User: What surface does this antibody Fv cover on its target, a NUDIX domain-containing protein from a Patescibacteria bacterium?

Target sequence: MKKICATLGFVFTPDFQQVLLIRKRRPSWQAGKINGVGGKTEPGESPRACITREMQEESGLVISPELWQKITVLRWDVWEVEVFASIYLGKQTDVVTLTDEEVTWFPATSLPTEVMSNLRWLIPLSVDVLTNPTPPVVAAVEYPPEN

Starting Fv: VH: QVQLVQSGAEVKKPGSSVKVSCKASGGSIRKYRISWVRQAPGQGLEWMGWITQIYSETNYAQKFQGRVIITADESSNTAYMELNSLKSEDTAVYYCAKSLPVDVGSKRVYYTDALDIWGQGTMVTVSS VL: DIVLTQTPLSLPVSLGDQASISCRSSQSLFFMGEPAQVHWYLQKPGQSPKLLIYKTSNRASGVPDRFSGSGSGTDFTLKISRVEAEDLGVYFCSQADYDDRLTFGAGTKLELK

Predicted structure:
Amino acid sequence: MKKICATLGFVFTPDFQQVLLIRKRRPSWQAGKINGVGGKTEPGESPRACITREMQEESGLVISPELWQKITVLRWDVWEVEVFASIYLGKQTDVVTLTDEEVTWFPATSLPTEVMSNLRWLIPLSVDVLTNPTPPVVAAVEYPPEN
Amino acid sequence: QVQLVQSGAEVKKPGSSVKVSCKASGGSIRKYRISWVRQAPGQGLEWMGWITQIYSETNYAQKFQGRVIITADESSNTAYMELNSLKSEDTAVYYCAKSLPVDVGSKRVYYTDALDIWGQGTMVTVSS
Amino acid sequence: DIVLTQTPLSLPVSLGDQASISCRSSQSLFFMGEPAQVHWYLQKPGQSPKLLIYKTSNRASGVPDRFSGSGSGTDFTLKISRVEAEDLGVYFCSQADYDDRLTFGAGTKLELK
């Protein structure tokens, strides 16, 4: 089976009160769920280039690749998802929904019930990595085959 | 209450085409994801494809790619499935079915892959 | 391509029996800590399929509580705690792949001994 590489990005306001999230339409078992912005890498594309492109395509935000902090890697089956976070110093109103999947700012400490379950620990982890003088290192998170 | 009513049975010769209709009532076909599923006599269910008219999207099973065309007409509130180059093994009951939606309080429409409302089925017989 | 393997293909029962039907997916569809779901349908003789269980464990409207679904990963189960005559027919499971293409299992016929 060929590996599938993707990225996931969380963008925060400077006060860490808001995080930029997207309501998913695809795949169907995640329809209506809320996730971070991201997508599959294109051939020859680095993970940092990928999250930069996806963020601009979905939300209009332009964030230089070097401004993404790597948080962790999620792995299962053939999937490898690199997780990044960044602080957006511009205006929240710079965000525009540019696709059929709605992008909006959400309270980072009061997430809606329909968020993907791992956001409830990925978002606090991202804040910790971005703000802690001695940040944690989480090299990877492995999801084992289901029983 | 949502209902899907299909066109009547058809007898076709090999090499011809069939176009089955699926008229919705109790809601707008534009907002539904409509799947087409067939069942040969004594056999199981075989998914052929779906259409989501509001997003101008179609999706076809690889087996039927190039032979099936799924469309919808909002003015008649009707979806259609056309199957070309018919063979005897295409003899089956053809169903339309709509996806169960996800209600998240948004004006955007979200769909599960569960099929909650089914048409009555249309028998298509292909014989010489 | 996803293949759903149902077992058994035929399940003879007496009324009042418990029944258990298995659906096994050829691939564990899993994304970001969220597993793909399975749906169950009943097709009574001469009728269209009807949705019984969606998202592995949720009963559709009007479905009696003697029906329950469970499972995760590749292994899913439909259980009927006490079979009634109206439960006879063919049960199908279904799942979508990452591209929202649906697959059905071959069916399990629940029939009287």

Model: The heavy chain lies over a basic stretch including target R23, R25 and R26, while the light chain covers target S28 and the aromatic residues W29, W76, W79 and Y143. Numbering is sequential along each chain, rather than following an antibody scheme. All structures and outcomes here come from computation, not measurement.

User: If we swap in light D to R at position 100, does the binder hold on any differently?

Model: Yes, it is predicted to hold far less well. Light D100, in CDR-L3, sits against target P27 and hydrogen-bonds to the side chain and backbone of S28. The variant has no reliable pose, but a long cation probably suits this tight, basic spot poorly.

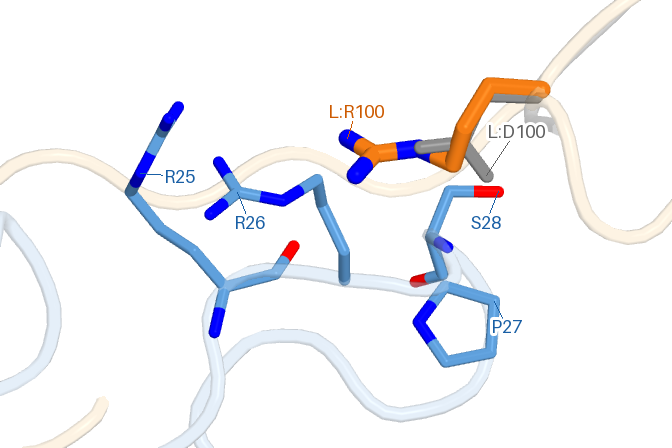
Light D to R at position 100, overlaid on the parent pose near target R25 to S28, with the old side chain gray, the new orange and target residues blue. Each close-up shows one of several predicted models, with close polar atoms joined by dashes; the text goes by what most predictions agree on, which may be fewer bonds.

User: Would light D to H at position 100 make it lose grip?

Model: Yes, the predicted grip loosens greatly, again without a dependable pose. Histidine is mostly neutral, so losing the small carboxylate that engages target S28 may be the shared problem.

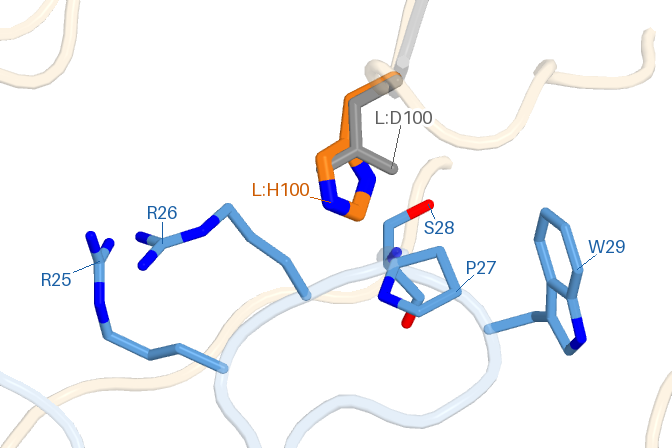
Light D to H at position 100, overlaid on the parent pose near target R25 to W29.

User: Is light D to E at position 97 a gain or a loss?

Model: Seemingly a large loss in predicted binding. Light D97 only grazes target W29, and the variant cannot be placed with confidence. Contacts don't explain this; perhaps the shorter side chain helps shape CDR-L3.

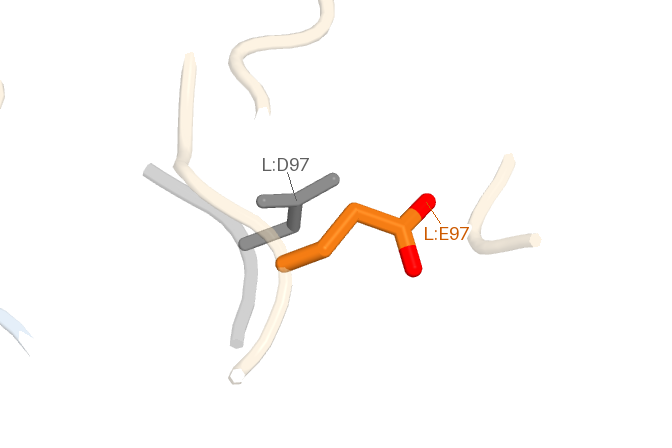
Light D to E at position 97, with no target residue close enough to draw.

User: Should heavy V to P at position 109, together with heavy Y to F at position 111, go into affinity maturation?

Model: Yes, the pair is predicted to boost binding and enters the parent sequence. In CDR-H3, proline gives up valine's faint touch on target R25, while phenylalanine brushes target S28 and A31 as tyrosine does. Heavy R108 loses target E102, and light E34 loses a hydrogen bond to target S117. Contacts don't account for the gain, and this round cannot separate the substitutions.

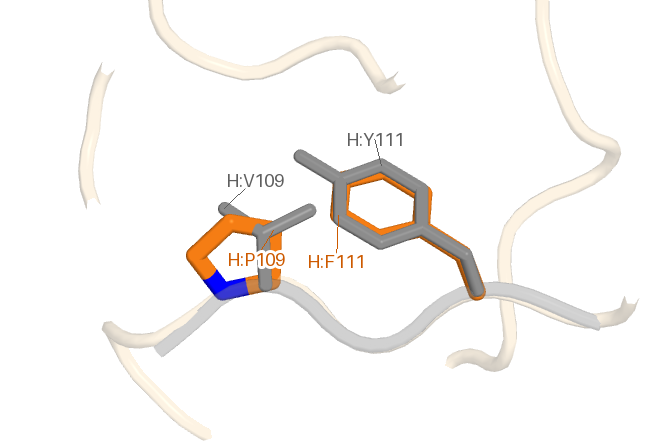
Heavy V to P at position 109 and Y to F at position 111, with no target residue within drawing range.

User: Does light L to S at position 29 give better affinity than the parent sequence?

Model: No, predicted affinity is far poorer. Leucine, in CDR-L1, rests on target W29, whereas serine merely skims target E146. Despite some new contacts nearby, light F30 loses its packing on target W76 and Y143, suggesting that leucine helps seat the loop.

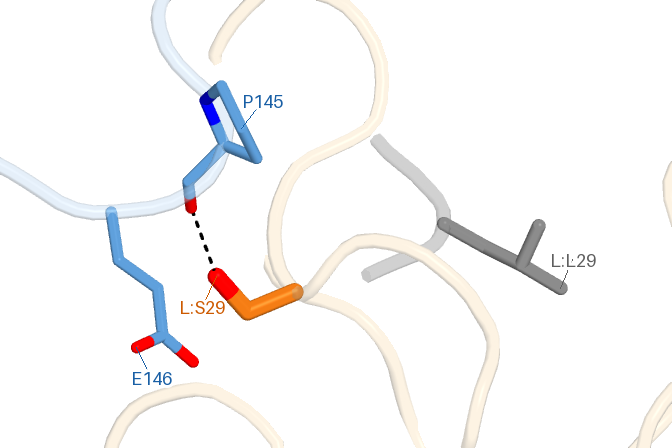
Light L to S at position 29 near target P145 and E146, with the old binder overlaid on the new pose.

User: Evaluate the effect of reverting heavy F to Y at position 111.

Model: There is no discernible effect on predicted affinity, so the parent sequence keeps phenylalanine. Either ring lightly touches target S28 and A31. This points to heavy P109 as the source of the earlier gain, possibly by stiffening CDR-H3.

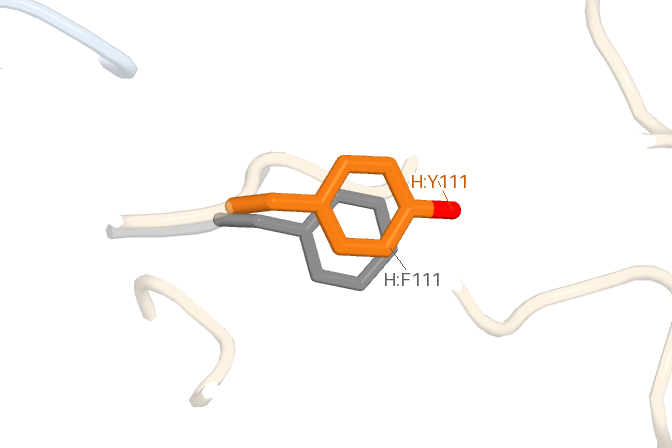
Heavy F to Y at position 111, with no target residue near enough to show.

User: With light M to V at position 32, does the hold change?

Model: Yes, the modelled hold weakens. Methionine reaches among target L8, L74, W76, V81 and M116, with a backbone hydrogen bond to N118. Valine contacts only target W76 and Y143, and is probably too short to fill this hydrophobic pocket.

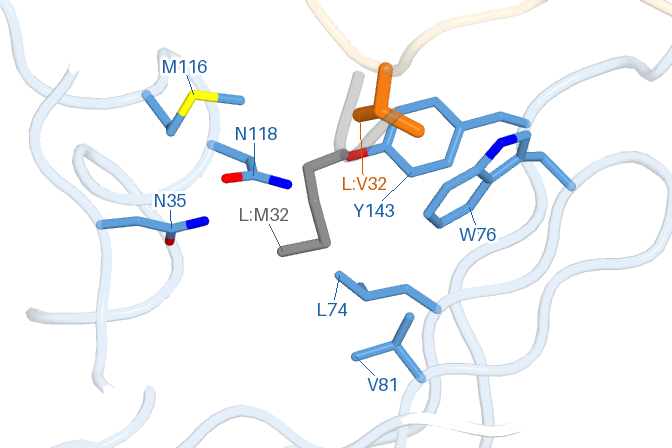
Light M to V at position 32, among target L74, W76, V81, M116, N118 and Y143.

User: Would heavy R to E at position 33 loosen the grip?

Model: No, the predicted grip tightens, and glutamate joins the parent sequence. In CDR-H1, arginine sits near the like charge of target R25, while glutamate forms a salt bridge with target R26. That arginine also gains heavy W50 packing and a salt bridge from light D100. Turning repulsion into attraction likely explains the benefit.

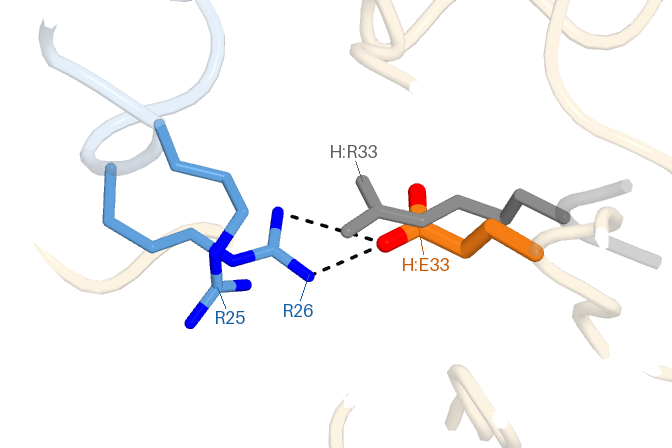
Heavy R to E at position 33, beside target R25 and R26.

User: Is light F to Y at position 31, with light D to K at position 100, a gain or a loss?

Model: A large loss, by prediction. Tyrosine keeps target Q30 and W79 and adds P27, but loses W29, W76 and M116. Lysine forfeits the target R26 salt bridge and S28 hydrogen bonds, and brings positive charge near R25. That fits the earlier rounds at light position 100, though neither substitution is isolated here.

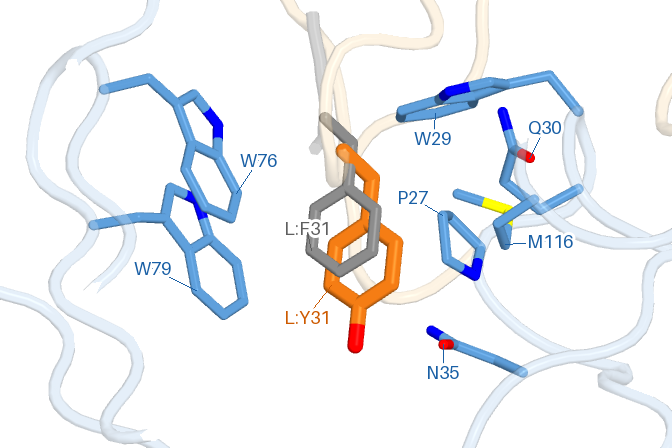
Light F to Y at position 31, near target P27, W29, Q30, W76, W79 and M116.

User: Does heavy D to E at position 113 belong in affinity maturation?

Model: No, it is predicted to undermine binding. Aspartate, in CDR-H3, hydrogen-bonds to target S28. Glutamate still lies against that serine but trades the bond for a salt bridge with target R26. The shorter reach to S28 appears to matter more than another charge pair.

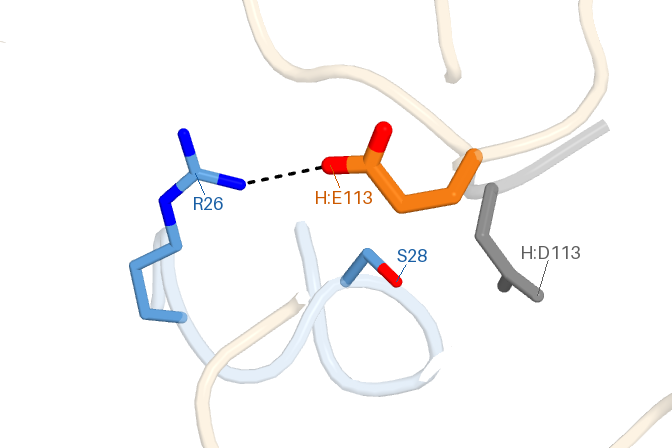
Heavy D to E at position 113, beside target R26 and S28.

User: Does heavy Y to K at position 55, plus light D to R at position 99, improve affinity?

Model: No, computed affinity is much poorer, and no trustworthy pose emerges. In the parent sequence, heavy Y55 in CDR-H2 lies against target R25 and D100, and light D99 forms a salt bridge with target K40. Both substitutions could bring positive charges together, so either might be responsible.

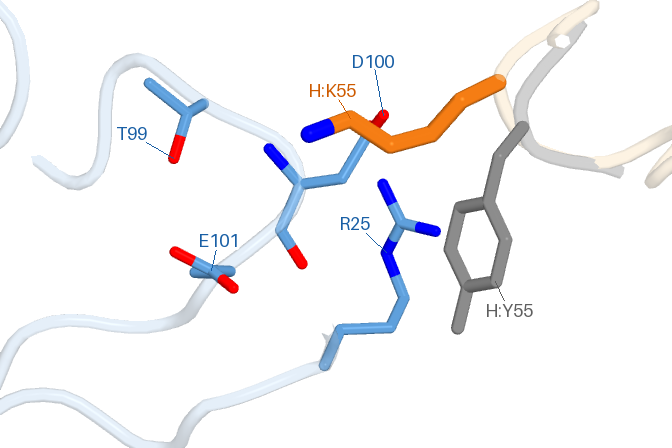
Heavy Y to K at position 55, overlaid on the parent pose near target R25 and D100.

User: What does light F to M at position 30 do to affinity?

Model: Predicted affinity increases, and methionine is carried into the parent sequence. Both residues pack against target W76 and Y143 and make a backbone hydrogen bond to W76. Light F31 gains target P27, while light G73 loses its bond to target E146. The contacts leave the gain unclear; a flexible side chain may fit between the rings more easily.

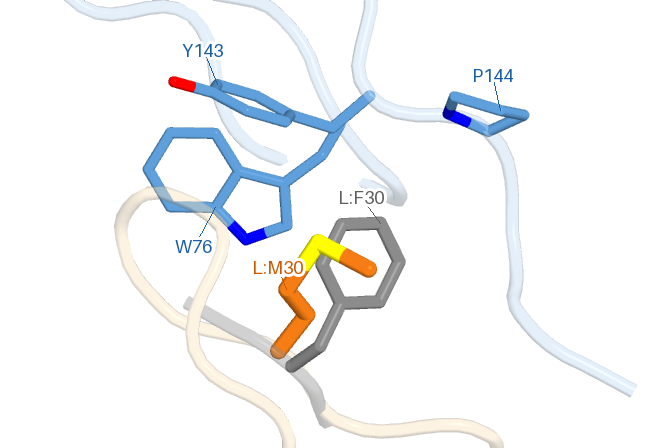
Light F to M at position 30, beside target W76, Y143 and P144.

User: Does light F to M at position 31 alter the hold?

Model: Yes, the binder is expected to lose some hold. Phenylalanine contacts target P27, Q30, W76 and W79. Methionine keeps both tryptophans and adds W29 but drops P27 and Q30, while light L29, E34 and A36 lose contact with target W29. A flat ring may organize this patch better.

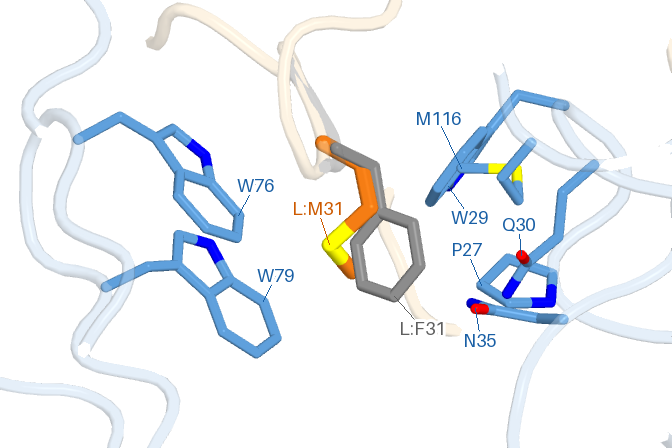
Light F to M at position 31, among target P27, W29, Q30, W76 and W79.

User: Would heavy Y to R at position 110, with light D to Y at position 97, cost it grip?

Model: Yes, the predicted grip loosens sharply, leaving no credible pose. Heavy Y110 lies along target R23, K24, R25 and G32, where arginine would likely be repelled. Yet light D97, which hardly meets target W29, is already sensitive to glutamate, so the blame cannot be assigned.

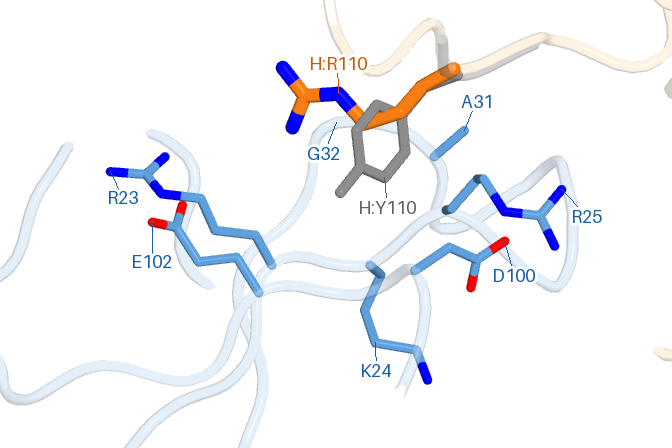
Heavy Y to R at position 110, overlaid on the parent pose near target R23, K24, R25 and G32.

User: Which design comes out best, and what does this target want?

Model: The best carries heavy E33, P109 and F111 with light M30. It is predicted to bind far better than the start, with a confidently modelled interface.

Final Fv: VH: QVQLVQSGAEVKKPGSSVKVSCKASGGSIRKYEISWVRQAPGQGLEWMGWITQIYSETNYAQKFQGRVIITADESSNTAYMELNSLKSEDTAVYYCAKSLPVDVGSKRPYFTDALDIWGQGTMVTVSS VL: DIVLTQTPLSLPVSLGDQASISCRSSQSLMFMGEPAQVHWYLQKPGQSPKLLIYKTSNRASGVPDRFSGSGSGTDFTLKISRVEAEDLGVYFCSQADYDDRLTFGAGTKLELK

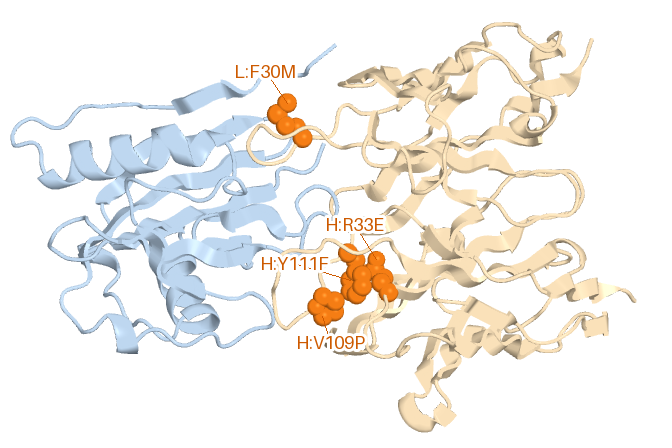
The whole final complex, with the target pale blue, the binder pale orange and side chains differing from the start as orange spheres.

The predictions favor acidic and aromatic partners for the target's basic stretch: heavy E57, W50, Y55 and Y110. Heavy E33 is favored too, though its salt bridge is absent from the final model, so removing repulsion may be its main contribution. Target S28 prefers short aspartates at light 100 and heavy 113.

The aromatic patch favors hydrophobic CDR-L1 residues: leucine at light 29, phenylalanine at 31 and long, flexible methionines at 30 and 32. At the margins, heavy P109 and light D97 are preferred despite little contact, while heavy 111 accepts either ring tried. The predictions argue against adding positive charge near target R23 to R26, replacing the aspartates at target S28, or shortening light L29 or M32.